# Side-chain substitutions in a minibinder against diadenosine tetraphosphate hydrolase

The target is diadenosine tetraphosphate hydrolase from Cyanobacteriota.

Target sequence: MTDKGAQLHIDCLACQILAGAQPVPGGTIAENPWWVADHCVGPYGLGSVVVKTRTHRENLWELSMAESASMGPFLQQMSEAIALAMAAERVYVSLWVDQPPYHVHFVLQPRYPDGHHPEELGLKGLELQVFRTLGKPPSEAEMAEAADRIRTVWQQKFSPQASCES

Starting minibinder sequence: MRGYRLTERDREIAARVYARYYEEYGDEVSPEEEKLIKALTEGEVENLTDFSLKELMILGKSYYESYDEDDEEDEEVMFKLARAAMSKSQ

In silico complex, binder last:
């Protein structure tokens, strides 16, 4: 362990959150040995979830086989948990990491019935939703409550104690 | 869309939007908010991702209050702010 190794990850918000140095609204929603789901701290709106690698991976092709194999099931389960907990019409899943530090993460963003729909604005509808969140961000308490609702659904449907295996 | 850099025209558009913001909310504008608006509109910060997420949220909130949703140029700059904020999320 060297000072340079520790400092290489000090600017990575995902690593800081995973190490417990930064809190997330409502605490961790779900996790397995390879992936962690937290409510987004960014501008994606209430009920948006970040699914990030537990290990600092910078590109998707750098995932281990175990990380890769667990990715689909974890994303599938988290998408359903969000949809049910938040009454979302759809859940958009994206990986768009184009600024350093490049910690691999997916954003799972719910679309609500009263939001702008892609059929009206196309991709601009998603961007407008982000911009409106910048203008009217959810409170810490609202995000914590959303995180708790999503966690509860996930635990009830997908928790290891609910099945023999994941 | 040309990444996270603003053109000179983009900065002119932002300046007019923030001018409307100042006219309506000027007594509520903090020195920190004013510093950020100046950095954006005067080109002190050319790449939007050089702002932190918190700074982009401040700039975005102020822009949202005063942009004209029917003006295509105002809207174009709005989308650039949104994209930069999306790229800063983890």
């Amino acid at each position: 362990m060297t000072d340079k190794g520790a400092q290489l990850h000090i600017d990575c918000l995902a690593c800081q959150i995973l190490a417990g140095a930064q809190p997330v609204p409502g605490g961790t929603i779900a996790e397995n040995p390879w992936w962690v789901a937290d409510h987004c701290v960014g501008p994606y709106g209430l009920g948006s979830v970040v699914v990030k690698t537990r290990t600092h991976r910078e590109n998707l092709w750098e995932l281990s086989m175990a990380e890769s194999a667990s990715m689909g099931p974890f994303l599938q389960q988290m998408s359903e948990a969000i949809a049910l907990a938040m009454a979302a019409e759809r859940v958009y899943v994206s990986l768009w990491v184009d600024q350093p530090p490049y910690h691999v993460h997916f954003v799972l963003q719910p679309r609500y019935p009263d939001g702008h729909h892609p059929e009206e604005l196309g991709l601009k509808g998603l961007e407008l939703q982000v911009f409106r969140t910048l203008g009217k961000p959810p409170s810490e308490a609202e995000m914590a409550e959303a995180a708790d609702r999503i966690r509860t659904v996930w635990q009830q449907k997908f928790s290891p104690q609910a099945s023999c295996e994941s | 869309m040309r990444g996270y850099r603003l053109t000179e025209r983009d900065r002119e558009i932002a300046a007019r939007v923030y001018a409307r913001y100042y006219e309506e909310y000027g007594d509520e504008v903090s020195p920190e908010e004013e510093k950020l608006i100046k950095a954006l509109t005067e080109g002190e910060v050319e790449n939007l991702t050089d702002f932190s997420l918190k700074e982009l949220m401040i700039l975005g909130k102020s822009y949202y209050e005063s942009y004209d949703e029917d003006d295509e140029e105002d809207e174009e700059v709005m989308f650039k702010l949104a994209r930069a904020a999306m790229s800063k999320s983890q």

Every structure and binding outcome described here comes from computation, not from experiment.

1. The first candidate carries M78->F in the binder's helix 4 and is predicted to be tolerated, with no real gain. Methionine lies against target L128 and F131, whereas the ring meets F131 and L134. Elsewhere, binder L53 and M57 reach the target's G42 and P43, but binder Y63 and Y64 let go of F131. These exchanges may cancel out, and the starting design remains the current lead.

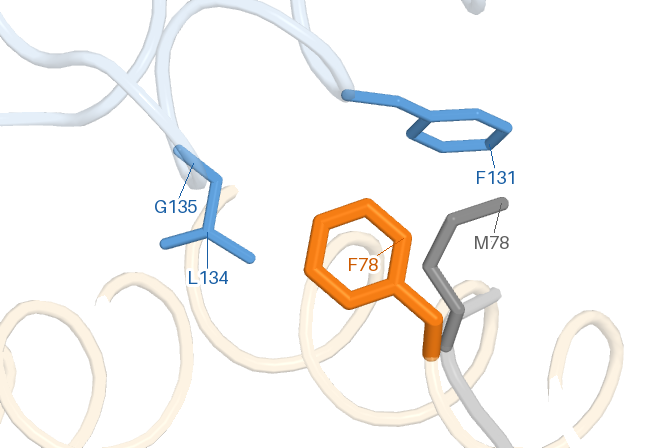
M78->F near target F131, L134 and G135, with the old binder laid onto the new pose, the old side chain in gray, the new one in orange and target residues in blue. In every panel, a dashed line is a polar contact in that particular model; the text goes by what most predictions agree on, which may be fewer bonds.

2. With K61->R/Y67->W, the binder scores level with the current lead. Arginine in helix 3 rests on target G135 as lysine does, and the larger ring at loop position 67 adds target L128 to its contact with F131. Covering more surface brings no computed benefit here, so neither substitution is kept.

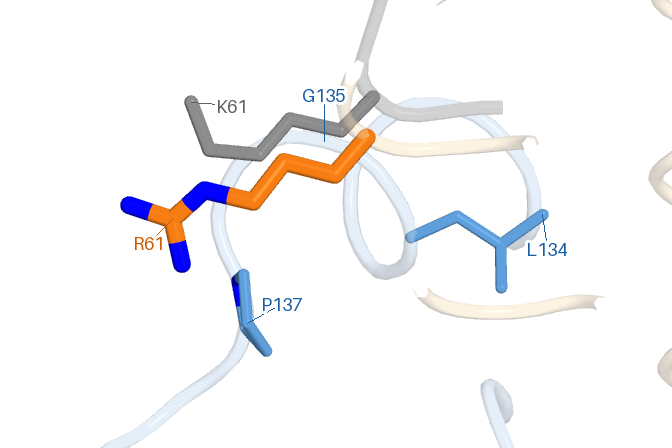
K61->R beside target L134, G135 and P137.

3. Combining Y63->F/M78->F leaves the modelled interaction essentially unchanged. Binder position 63, in helix 3, loses its hold on target F131, while F78 again exchanges target L128 for L134. The surrounding contacts rearrange much as in the first candidate, and the pair is set aside.

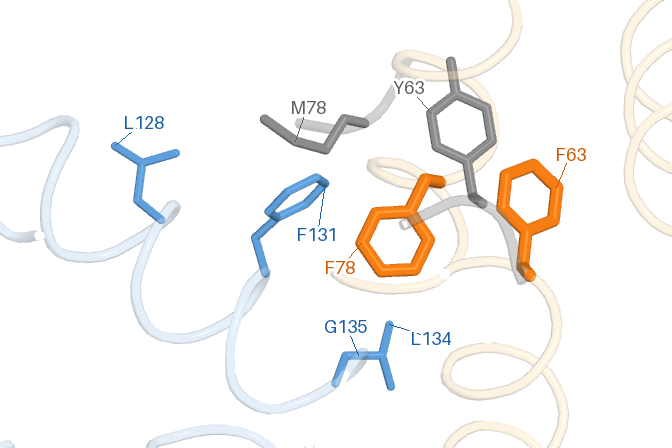
Y63->F/M78->F with target L128, F131, L134 and G135.

4. F79->Y, in helix 4, is computed to be neutral. Tyrosine keeps the contacts with target K124, E127 and L128 and also reaches F131. This partly charged patch seems to accept a hydroxyl without rewarding it, and the current lead stays.

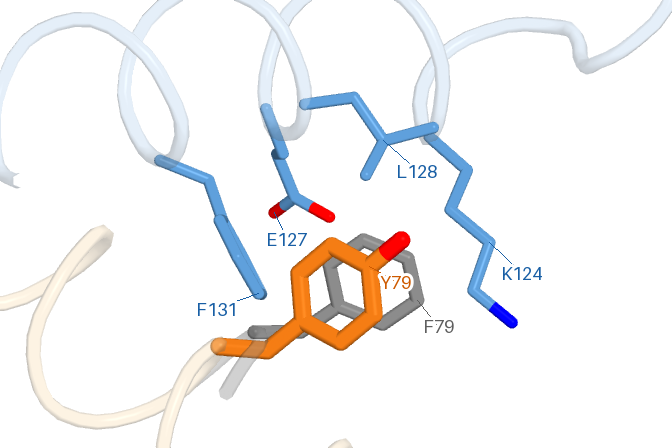
F79->Y against target K124, E127, L128 and F131.

5. The helix 4 pair R83->M/A85->D is predicted to be severely damaging. In the current lead, R83 forms a salt bridge with target E127, and A85 nestles against target P43 and L134. The candidate cannot be placed reliably on the target, so its contacts are unknown. Removing a charge pair and pushing a carboxylate against nonpolar residues are both plausible causes, and both substitutions are discarded.

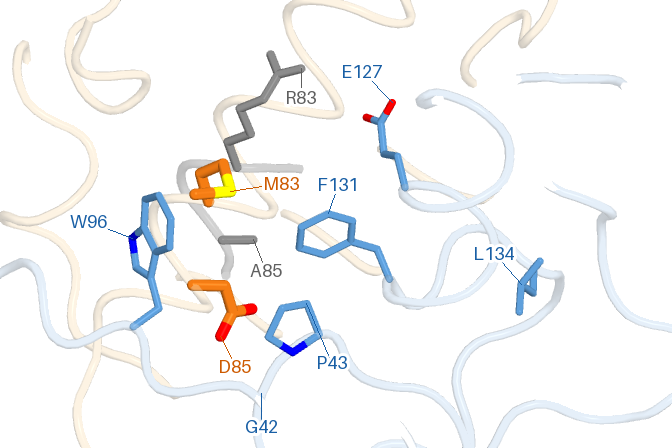
R83->M/A85->D with target residues including P43, E127 and L134.

6. With T7->S/F79->L, the modelled interaction gets stronger. Binder loop position 7 makes no lasting target contact as either residue. Leucine at 79 stays against target E127 and L128 but, in this model, gives up K124. Its location makes it the likelier contributor, perhaps through an easier fit against the target helix, though neither substitution is tested alone. Both enter the current lead.

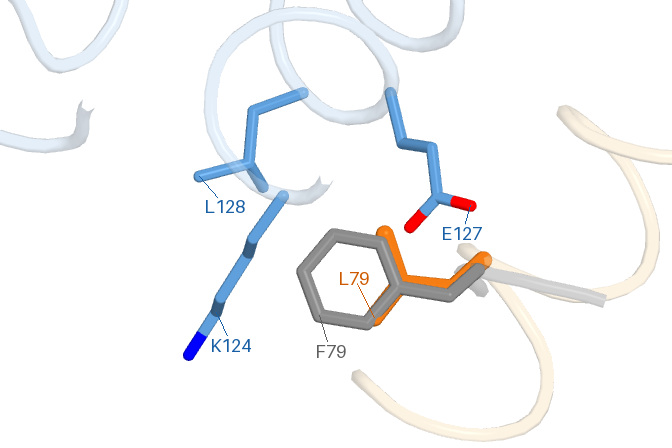
F79->L beside target K124, E127 and L128.

7. L81->S, in helix 4, scores below the current lead. Leucine only grazes target L134, and serine has no consistent target partner. The binder nevertheless shifts, gaining contacts along target V41 to P43 and losing some with D98, L134 and G135. Leucine may help support the binder's own helices in a way that a small polar residue cannot, and it is retained.

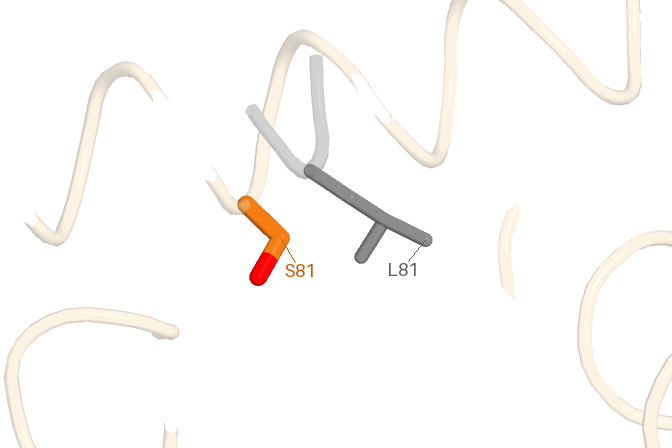
L81->S, with no target residue near enough to be drawn.

8. On its own, Y63->F is computed to be unfavorable. Either ring contacts target F131, and the only loss is between binder Q90 and target A14, so the contacts do not readily explain the result. The same substitution is tolerated alongside M78->F in the starting design, which suggests that its cost depends on context. Tyrosine stays.

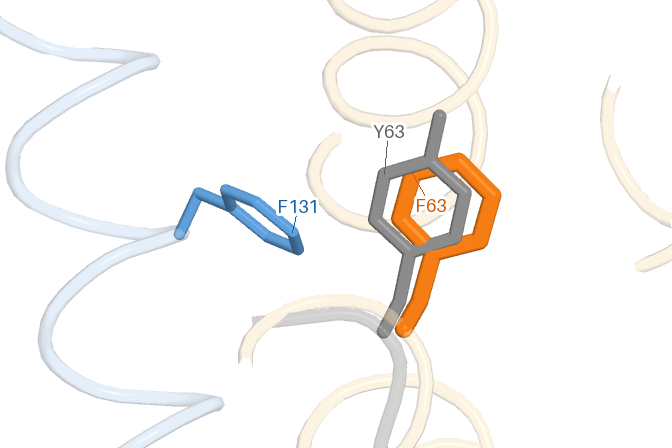
Y63->F next to target F131.

9. M57->F, in helix 3, is predicted to be advantageous. Methionine leans on target L134 alone, while phenylalanine spans G42, P43, L134 and P137. Aromatic faces pair well with proline rings and the exposed backbone at glycine, which probably suits this patch. Binder Q90 also gains a hydrogen bond to the target's G42 backbone, although binder K61 and S89 lose contacts. This candidate becomes the current lead.

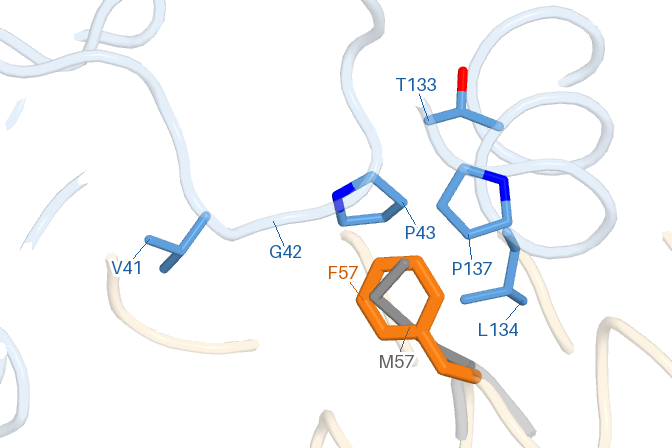
M57->F among target V41, G42, P43, T133, L134 and P137.

10. The modelled interaction gets much weaker with F57->L/L81->V. Leucine at 57 only brushes target V41, P43 and L134, and valine at 81 loses even the faint contacts with target F131 and L134. Binder A85 also parts from L134. Losing the broad ring is a likely cause, but valine, which is less suited to helices than leucine, may contribute. Neither is carried forward.

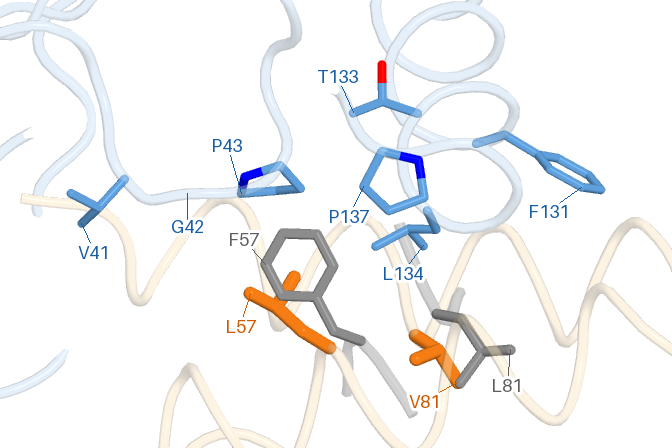
F57->L/L81->V with target residues including P43, F131, L134 and P137.

11. F57->W scores about the same as the current lead. Tryptophan still covers target P43, L134 and P137 and exchanges G42 for T133. Elsewhere, binder K61 regains target G135, while binder T49 loses its hydrogen bond to target Q99. The patch appears to accept either aromatic ring, and phenylalanine is kept.

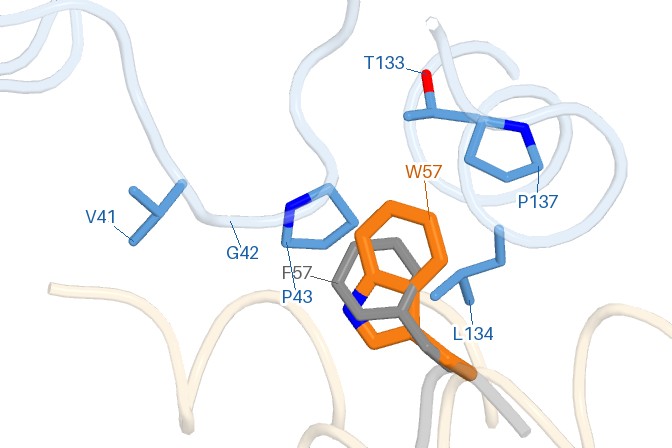
F57->W among target V41, G42, P43, T133, L134 and P137.

12. In helix 3, K61->Y/Y64->L is computed to be strongly unfavorable. Tyrosine at 61 firms up a marginal contact with target G135. At 64, however, the original tyrosine stretches across target F131, R132, G135 and K136, and leucine reaches only F131 and G135. That reduced coverage may explain the drop, although the two effects cannot be separated. The pair is rejected.

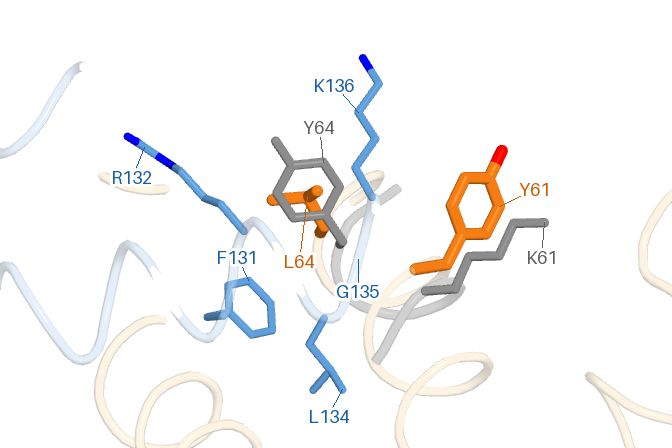
K61->Y/Y64->L with target F131, R132, L134, G135 and K136.

13. S89->H, in the binder's C-terminal tail, makes little predicted difference. Serine only skims the target, whereas histidine settles against target C12, L13 and H105 and hydrogen-bonds to the P101 backbone. Neighboring binder Q90 gains target V107 but loses V50 and its bond to G42, possibly offsetting the benefit. Serine remains.

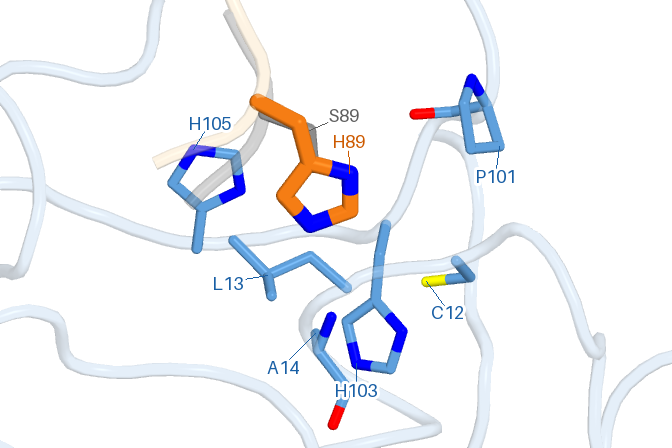
S89->H near target C12, L13, A14, P101, H103 and H105.

14. At the end of helix 4, S87->R is predicted to be tolerated but no better. Arginine turns glancing contacts into close ones with target W96 and D98, including a salt bridge to D98. Meanwhile, binder Y4 no longer rests against D98, and binder E75 loses its salt bridge to target K124. One charge pair apparently replaces another, and the current lead is unchanged.

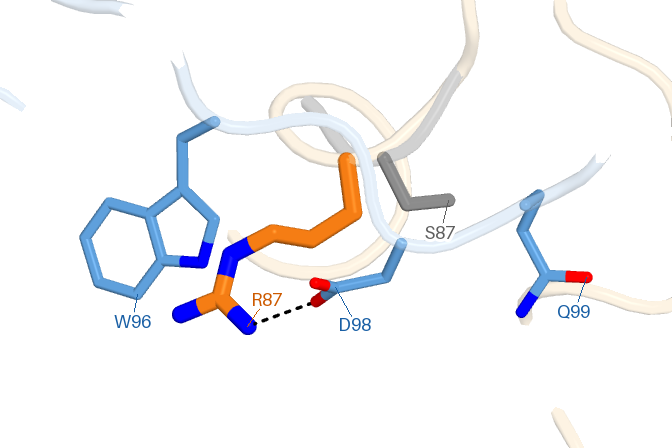
S87->R beside target W96, D98 and Q99.

15. The candidate with M78->A scores above the current lead. Alanine still touches target F131, while binder E75 gains a contact with target L128 and binder S87 forms a backbone-to-backbone hydrogen bond with target D98. The short side chain, which also favors helices, may let helix 4 seat better along its length. The substitution joins the current lead.

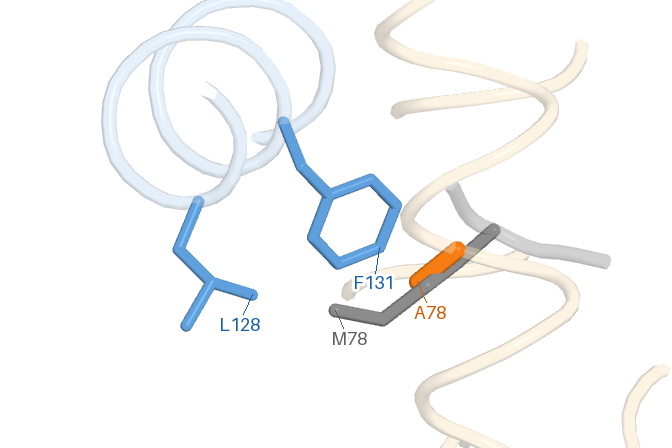
M78->A with target L128 and F131.

16. F57->S/K61->W is predicted to be highly damaging. Serine hydrogen-bonds to the target's G42 backbone but abandons P43, L134 and P137. Tryptophan, replacing a barely engaged lysine, bonds to the same backbone and spreads over target residues including F131, R132 and P137. The binder shifts, pulling its Y63 off target F131 and its Y64 off G135 and K136. The new contacts seem a poor replacement for the earlier aromatic arrangement, and both substitutions are dropped.

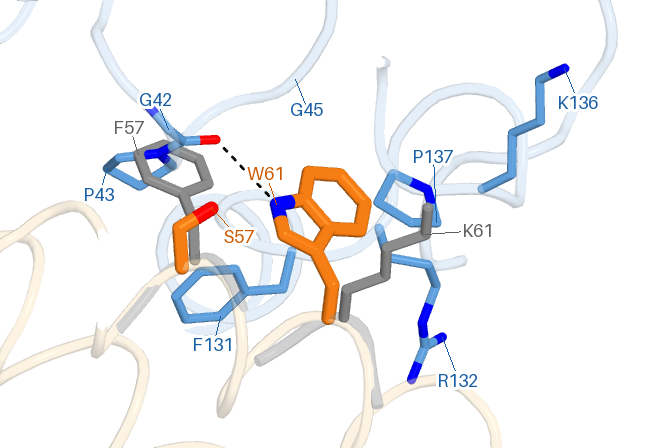
F57->S/K61->W with target residues including G42, P43, F131 and P137, and the old binder laid onto the new pose.

17. With A78->L, the modelled interaction gets far weaker. Both residues contact target F131, but with leucine, binder Y63, E75 and L79 lose target F131, L128 and K124, respectively. Size alone is an incomplete explanation, since phenylalanine and methionine score alike here in the starting design. Leucine's branched shape may instead disturb its neighbors' fit. Alanine is retained.

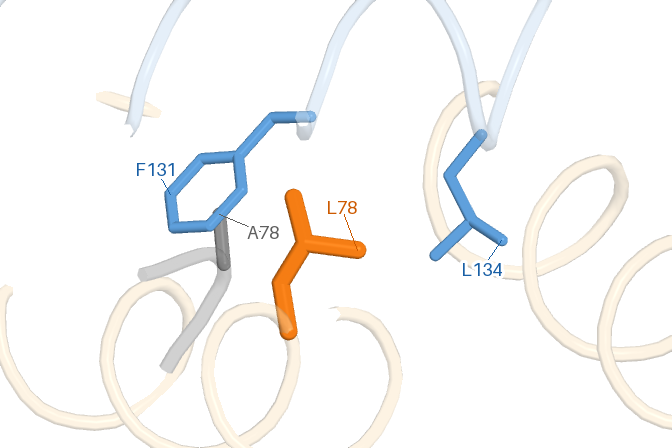
A78->L next to target F131 and L134.

The best design overall is candidate 15, which carries T7->S/M57->F/M78->A/F79->L. It is computed to be far more favorable than the starting design, and its interface is predicted with confidence.

Final sequence: MRGYRLSERDREIAARVYARYYEEYGDEVSPEEEKLIKALTEGEVENLTDFSLKELFILGKSYYESYDEDDEEDEEVALKLARAAMSKSQ

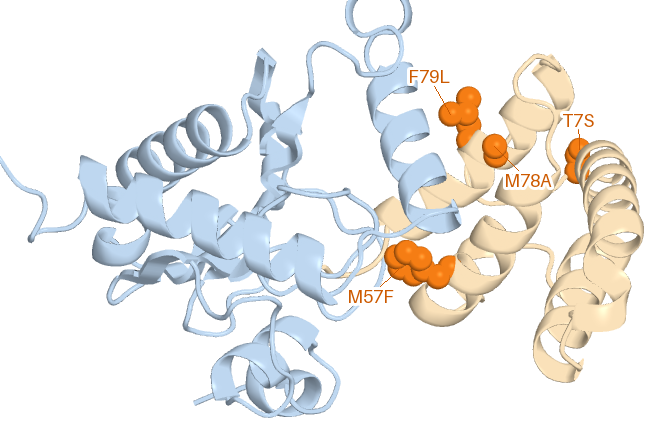
The final complex, with the target in pale blue, the binder in pale orange and the side chains that differ from the start as orange spheres.

The predictions favor a binder that covers the target's nonpolar surface around F131, L134 and P43. Binder position 57 does best with an aromatic ring, phenylalanine or tryptophan, spanning target P43, L134 and P137. Binder tyrosines 63, 64 and 67 gather around target F131. Along helix 4, the preferred design has alanines at 78, 82 and 85, leucines at 79 and 81, and M86 against target Y44 and V130. Polar contacts border this core: binder E75 and R83 pair with target K124 and E127, while binder Y4 and T49 hydrogen-bond to target D98 and Q99.

The predictions disfavor leucine at binder position 78, serine at 81 and, as a lone substitution, phenylalanine at 63. On the less direct evidence of paired substitutions, they also argue against giving up the rings at 57 and 64, or removing R83 while placing a charge at 85. Larger side chains at 67, 87 and 89 add local contacts without a computed gain, so a new contact is best judged by what happens across the whole interface.